# Designing a minibinder for an L7Ae-family protein

The target is a ribosomal protein L7Ae/L30e/S12e/Gadd45 domain-containing protein from a Tissierellia bacterium, possibly just one domain of it.

Target sequence: MKDKVLSLLGFAAKSRKLLSGARSVERGLQEQKVVLLIASTQMSRSALNRLNYQRDIPVIQEYTAEQLSQVIGKKNRHIIGITDPAMAKAMLEFSKQEVFFDENPSI

Starting binder, 81 residues: MSRAQEISIALLYLILNSEDEEILEEAYRIFERQGENYDDDRLSAVADLFKAYINALKEKDYEMVRAVRQIARNLLEEVQQ

Modelled complex:
């Protein structure tokens, strides 16, 4: 089974369309360059909320730090900021398909 | 315009204008033989995107085809600025 979000994440890394690590991502958020956050499942809600404090940037939190780090060729990465709108849109669409099936609120 | 940039544009153009797997595979083979002479991050990423496009067509993964085409369109606009 292929994970489409992780596949696009690899392309974003190679094309320099992402930032990784808390400092780089925080700077990118401040400069309004980050349009999607991808956080490891090990990242706490409070740490994530501090990074996204004054932003309504969407967040995908479905992968371990090991999965994220290996795909982008780094170590110990818990937070990634996507800077390309088309890649972010596609990642969100693929993630929403899975989240939508797992999330079934009463109508 | 550098030679790597010219090749990148050609590959992006093919993604946007062709769904013929045989033509695309032949184009990729030609690029591989020539691409070994270039050390360019943008071209490397575009080549990987091109391979992903071919694979998506083969697997009939039309959601990925659409995503790859949109990414290619944005990259082409970026290069032409």
């Amino acid at each position: 089974m292929k994970d489409k979000v992780l596949s696009l994440l690899g392309f974003a890394a190679k094309s320099r369309k992402l930032l990784s690590g808390a400092r780089s991502v925080e700077r990118g958020l401040q400069e309004q360059k980050v349009v999607l956050l991808i956080a490891s499942t090990q990242m706490s809600r409070s740490a994530l909320n501090r990074l996204n404090y004054q932003r309504d940037i969407p967040v995908i939190q479905e992968y371990t730090a090991e999965q994220l780090s290996q795909v982008i060729g780094k170590k110990n990465r818990h937070i990634i900021g996507i800077t390309d709108p088309a890649m972010a849109k596609a990642m969100l669409e693929f993630s929403k398909q899975e989240v939508f099936f797992d999330e079934n609120p009463s109508i | 315009m550098s030679r790597a940039q010219e090749i990148s544009i050609a590959l992006l153009y093919l993604i946007l204008n062709s769904e013929d797997e045989e033509i695309l595979e032949e184009a990729y083979r030609i690029f591989e033989r020539q691409g070994e002479n270039y050390d360019d991050d943008r071209l490397s990423a575009v080549a990987d995107l091109f391979k992903a496009y071919i694979n998506a067509l083969k697997e009939k993964d039309y959601e990925m085809v659409r995503a790859v085409r949109q990414i290619a369109r944005n990259l082409l606009e970026e290069v032409q600025q």

The target's site combines a helical stretch from Lys4 to Ser15, another from Ala86 to Phe94, and loop residues including Arg16, Lys17 and Asp84. Every structure and outcome here is a model's prediction, untested by experiment. Each mutant is built from, and compared with, the best design so far: the incumbent.

## 1. D61S + R66H

The starting binder cannot be placed reliably on the target, so neither its loop residue Asp61 nor Arg66 in helix 4 has known partners. Is predicted binding diminished in D61S + R66H?

Yes, diminished. The mutant also lacks a reliable placement, so contacts offer no explanation.

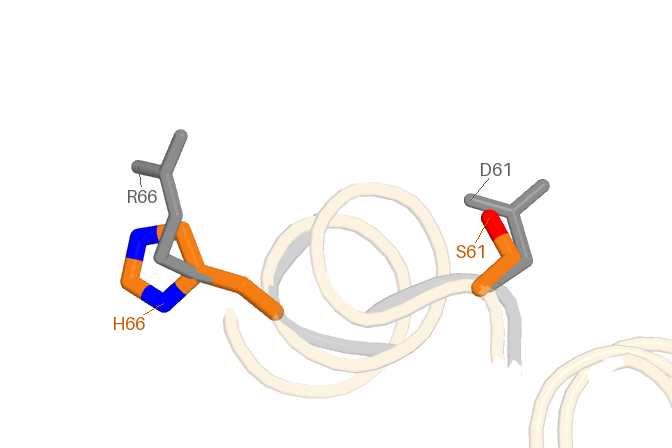
D61S + R66H, with the old binder laid onto the new pose, old side chains gray, new ones orange and no target residue (blue in the close-ups) near enough to draw. In every panel, a dashed line is a polar contact in that particular model; the text follows the consensus of the predictions, so the two can differ.

## 2. Y13E

Binder Tyr13, in helix 1, has no established contact. How does Y13E change predicted affinity?

It probably leaves it unchanged. Trading the ring for an acid leaves the docking uncertain, and the starting design stays.

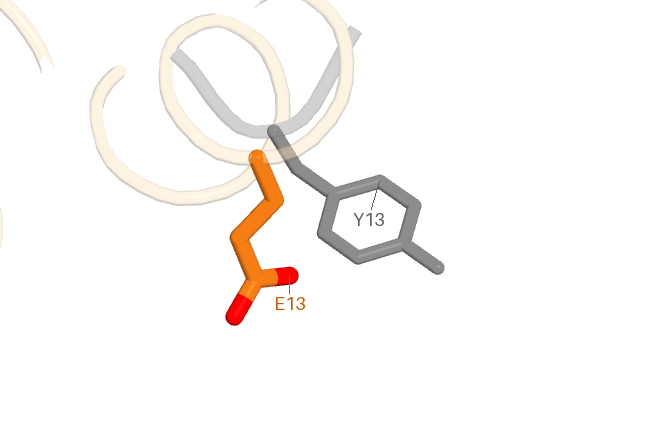
Y13E, with no target residue close enough to draw.

## 3. A67Q

Binder Ala67 lies in helix 4, its partners still unknown. Briefly: A67Q and binding?

The longer, polar side chain is predicted to impair it. Without a trustworthy complex, the cause is unclear.

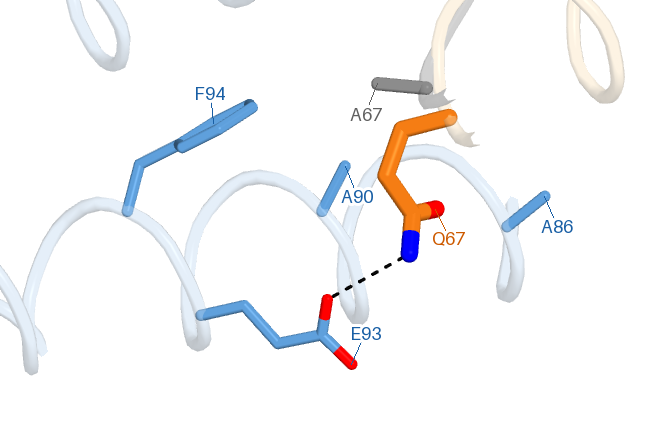
A67Q with target Ala86, Ala90, Glu93 and Phe94.

## 4. E59L

Binder Glu59, in helix 3, likewise has no assigned partner. Would you expect E59L to keep, gain or lose binding?

It is likely to keep about the same predicted binding. No dependable arrangement emerges, and the mutation is set aside.

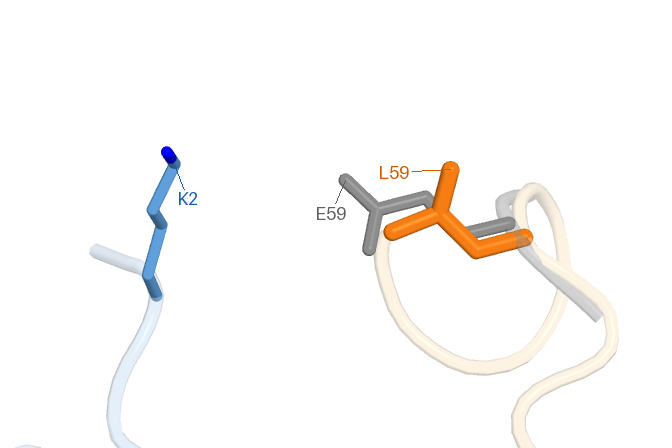
E59L with target Lys2.

## 5. M64F + L75Q

Binder Met64 and Leu75 both sit in helix 4, without defined contacts. Does M64F + L75Q push affinity up or down?

Far up, by prediction, and this mutant becomes the incumbent. The binder now has a credible placement: Phe64 nestles against target Lys4, Leu8 and Phe94, while Gln75 rests on target Phe11. A rigid aromatic ring plausibly anchors the binder between the two target helices, though the mutations arrive together and cannot be credited separately.

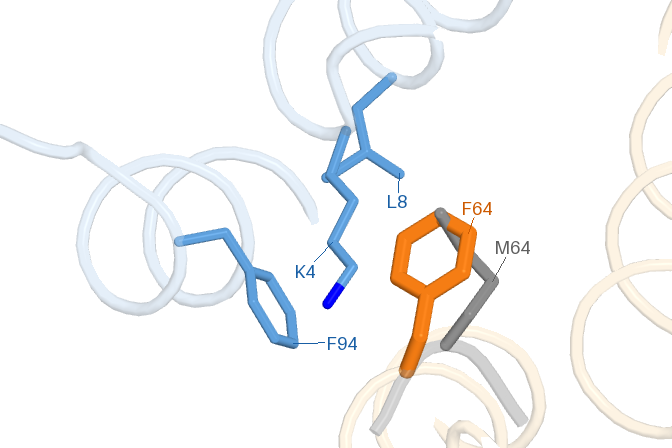
M64F with target Lys4, Leu8 and Phe94.

## 6. A45Y + R66H

Binder Ala45, in helix 3, lies against target Phe11, Lys14 and Ser15, and binder Arg66 forms a salt bridge with target Glu93. Is predicted binding diminished in A45Y + R66H?

Yes, greatly, and the docking becomes unreliable. Tyrosine may be too large for alanine's close fit, and mostly neutral histidine is a poor substitute in a salt bridge. Either could be responsible.

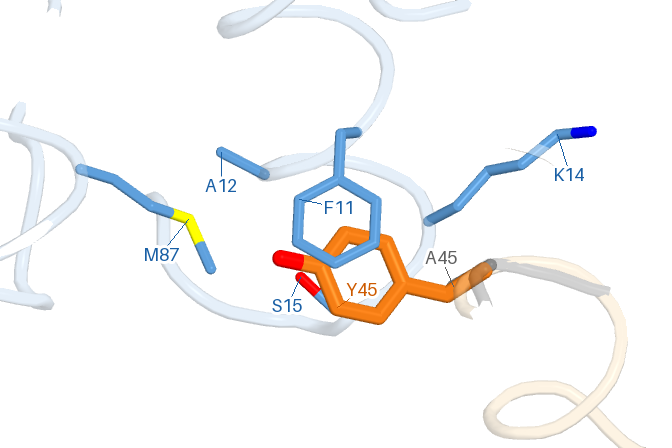
A45Y laid onto the incumbent's pose, with target Phe11, Lys14 and Ser15.

## 7. E78Y

Binder Glu78, in helix 4, pairs with target Lys17 but also sits near the like-charged target Asp84. How does E78Y change affinity?

It probably lowers it. Tyr78 finds no lasting partner. Elsewhere, binder Asp48 loses its packing against target Lys14, and binder Arg42 approaches the similarly positive target Arg16. The salt bridge seems worth more than relief from Asp84.

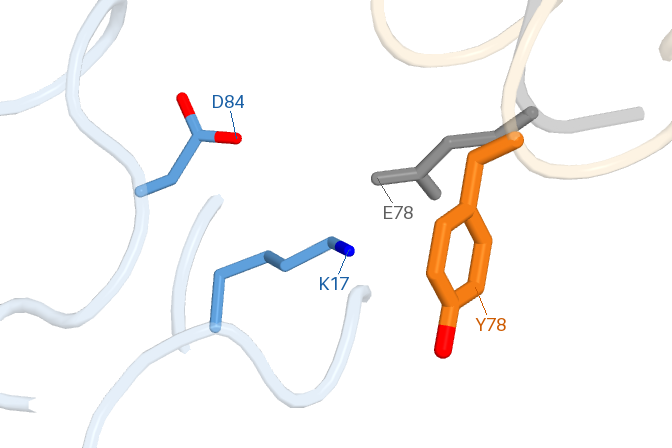
E78Y with target Lys17 and Asp84.

## 8. F64L + Q75Y

Binder Phe64 touches target Lys4, Leu8 and Phe94, and binder Gln75 touches target Phe11. Briefly: F64L + Q75Y and binding?

The pair is predicted to impair it severely, leaving no dependable placement. Leucine may underfill the ring's space, or tyrosine may crowd Phe11. Their effects again cannot be separated.

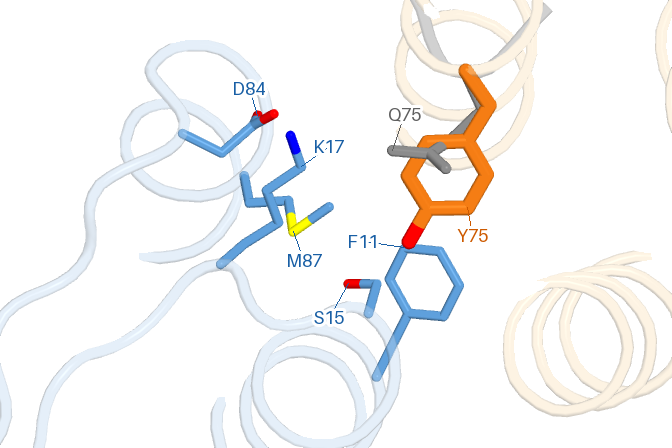
Q75Y laid onto the incumbent's pose, with target Phe11, Ser15, Lys17, Asp84 and Met87.

## 9. G35A + V46I

Binder Gly35, in helix 2, has no persistent target contact, and Val46, in helix 3, only grazes target Phe11. Is G35A + V46I expected to keep, gain or lose binding?

It is likely to keep it. Ala35 still has no partner and Ile46 still only brushes Phe11, so the added carbons apparently contribute little. Neither is carried forward.

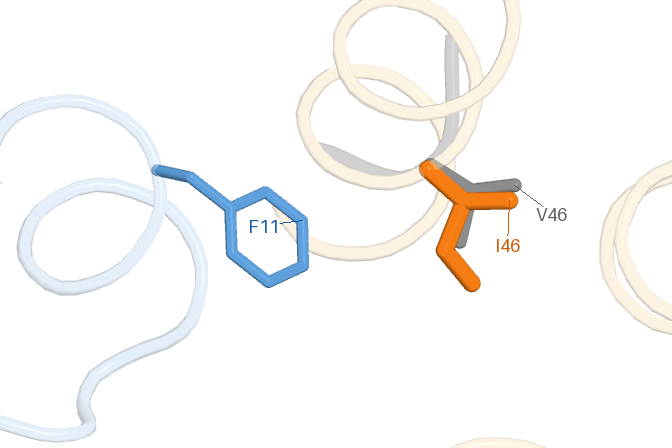
V46I with target Phe11.

## 10. A52L

Binder Ala52, in helix 3, makes no steady contact with the target. In your opinion, does A52L push affinity up or down?

Up, according to the model, giving a new incumbent. Leu52 reaches target Ser7, although binder Ala67 loses touch with target Phe94. The longer side chain probably fills a gap that alanine leaves open.

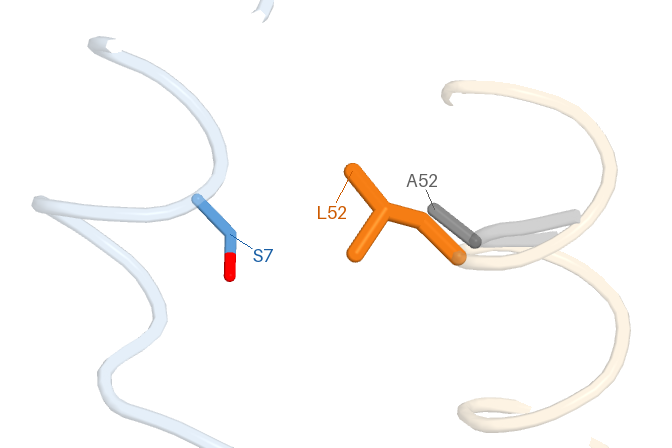
A52L with target Ser7.

## 11. E63L + I71V

In helix 4, binder Glu63 leans on target Phe94 near the like-charged Glu93, and binder Ile71 lies against target Phe11 and Met87. Is predicted binding diminished in E63L + I71V?

Yes, sharply. Leu63 and Val71 keep the same packing partners, and the charge conflict disappears, so the contacts do not explain the loss. Shorter valine may fit more loosely, but it is not tested alone.

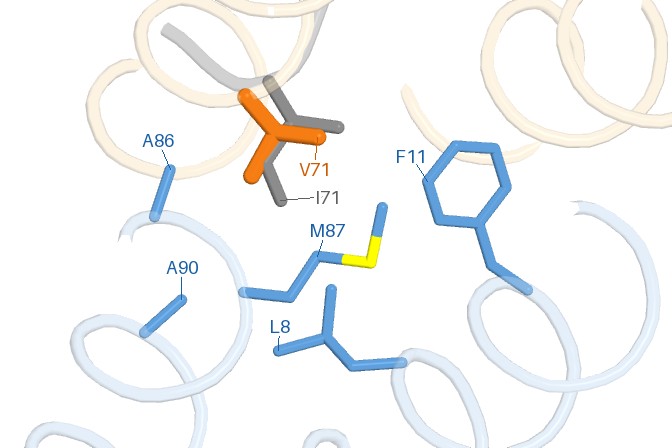
I71V with target Leu8, Phe11, Ala86, Met87 and Ala90.

## 12. A56V + E78D

Binder Ala56, in helix 3, has no regular target partner, while Glu78 bridges to target Lys17 beside Asp84. How does A56V + E78D change affinity?

It probably lowers it a great deal. Val56 gains no partner, and Asp78 keeps both charge interactions. Binder Ala45 loses target Phe11, and binder Ala67 replaces Glu63 against target Phe94. Branched valine or the shorter acid may shift how the helices sit.

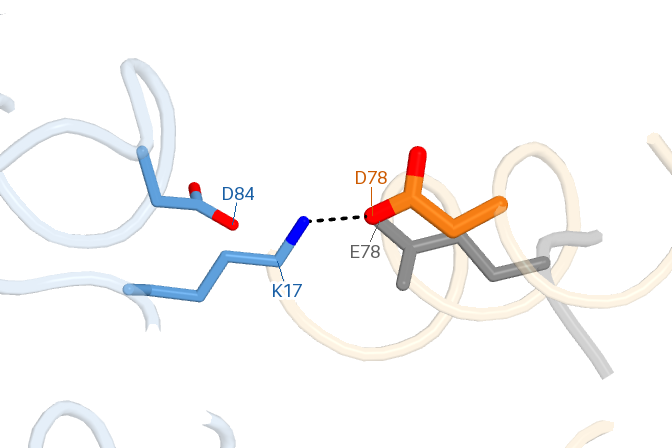
E78D with target Lys17 and Asp84.

## 13. D48Y + E63S

Binder Asp48, in helix 3, lies against target Lys14 and forms a salt bridge with it. Binder Glu63 touches target Phe94 near Glu93. Briefly: D48Y + E63S and binding?

The pair is predicted to improve it and becomes the incumbent. Tyr48 spreads over target Gly10, Phe11 and Lys14 and hydrogen-bonds to the backbone of Ser7. Ser63 keeps Phe94 without the charge conflict, and binder Ala67 regains Phe94.

The salt bridge goes, as does binder Ser44's hydrogen bond to Lys14. Glycine's lack of a side chain plausibly leaves room for a flat ring, though either mutation may drive the gain.

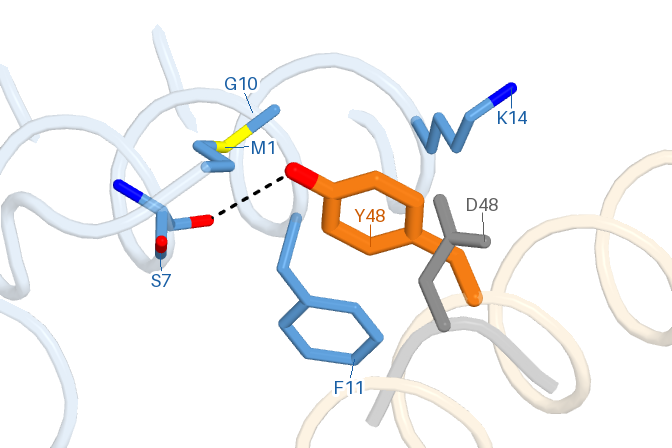
D48Y with target Ser7, Gly10, Phe11 and Lys14.

## 14. L49Q

Binder Leu49, in helix 3, presses on target Phe11. Would you expect L49Q to keep, gain or lose binding?

It is likely to lose some. Gln49 still meets Phe11, but binder Tyr48 and Leu52 both let go of target Ser7, and Gln75 leaves Phe11. New contacts, from binder Leu52 to Phe11 and Ile71 to target Ala86, apparently do not compensate. A polar amide probably suits the aromatic surface less well than leucine.

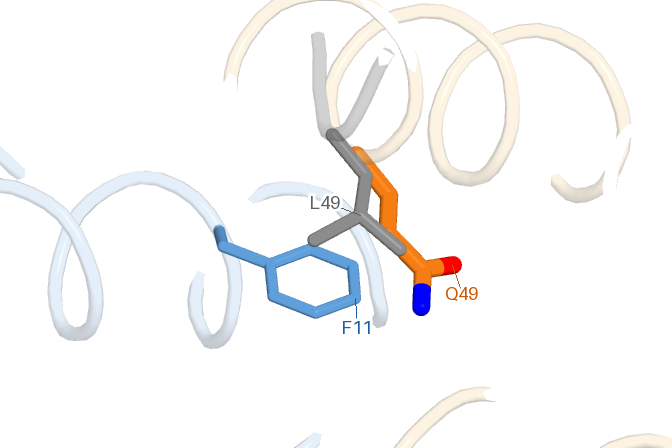
L49Q with target Phe11.

## 15. L52Y + S63Q

Binder Leu52 rests on target Ser7, and binder Ser63 on target Phe94. Does L52Y + S63Q push affinity up or down?

Far down, the model predicts. Both larger residues keep their partners, but binder Tyr48 loses its hydrogen bond to the Ser7 backbone. Added bulk at either position may disturb the fit.

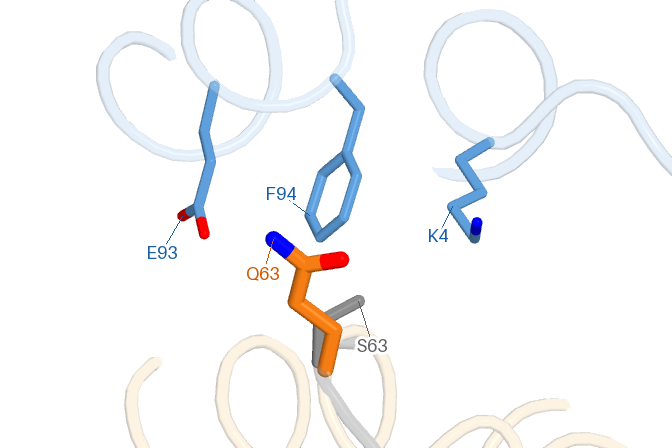
S63Q with target Lys4, Glu93 and Phe94.

## 16. L49W + D61Q

Binder Leu49 contacts target Phe11, and binder Asp61 reaches from its loop to form a salt bridge with target Lys4. Is predicted binding diminished in L49W + D61Q?

Yes, heavily, and the binder can no longer be placed with confidence. Tryptophan may overfill the space beside Phe11, and neutral glutamine cannot form the salt bridge. Both could contribute.

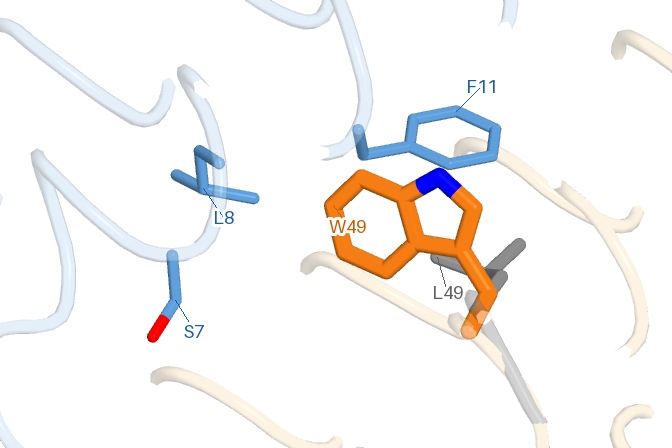
L49W laid onto the incumbent's pose, with target Ser7, Leu8 and Phe11.

## 17. L49Y

Binder Leu49 again starts against target Phe11. How does L49Y change affinity?

It probably lowers it. Tyr49 keeps that contact and binder Ile71 gains target Ala86, so no lost contact explains the drop. Taken with glutamine and tryptophan, this suggests a preference for leucine's moderate size and nonpolar character.

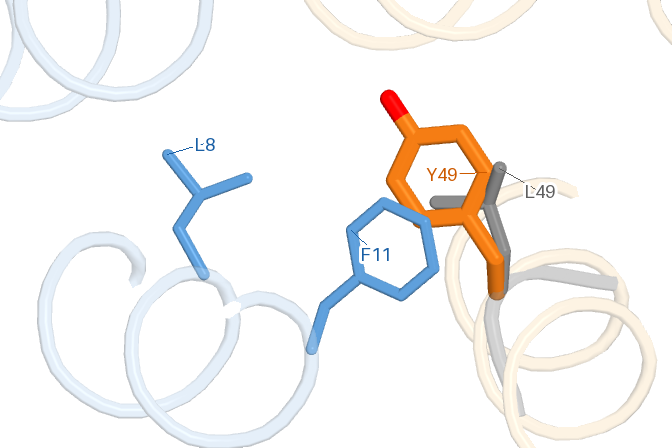
L49Y with target Leu8 and Phe11.

## What the target wants

The best design is mutant 13, carrying D48Y + A52L + E63S + M64F + L75Q. Its modelled interface is confident, and it is predicted to bind far better than the start.

Final sequence: MSRAQEISIALLYLILNSEDEEILEEAYRIFERQGENYDDDRLSAVAYLFKLYINALKEKDYSFVRAVRQIARNQLEEVQQ

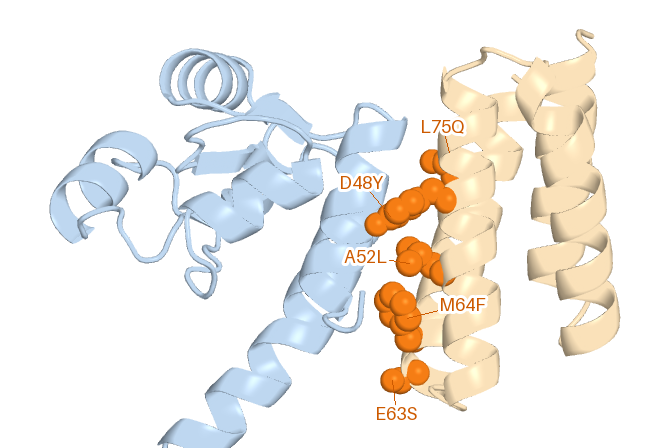
The final complex, with the target pale blue, the binder pale orange and side chains that differ from the start as orange spheres.

The predictions favor binder helices 3 and 4 closing around target Phe11, using small Ala45, aliphatic Leu49 and Ile71, and Gln75. Alongside, they favor a tyrosine at 48 that covers target Gly10 and bonds to the Ser7 backbone, and a leucine at 52 to reach Ser7. Target Leu8 and Phe94 appear to suit an aromatic ring at binder position 64, with small Ser63 and Ala67 also against Phe94.

Around this core, the modelled binder offers acids to the target's positive residues: Asp41 to Arg16, Asp61 to Lys4 and Glu78 to Lys17.

The clearest changes to avoid are glutamine or tyrosine at 49 and tyrosine in place of the acid at 78. Paired mutations also caution, less directly, against bulk at 45, very large rings at 49, tyrosine at 52 or 75, smaller side chains at 64, 71 or 78, and removing the charge at 61 or 66.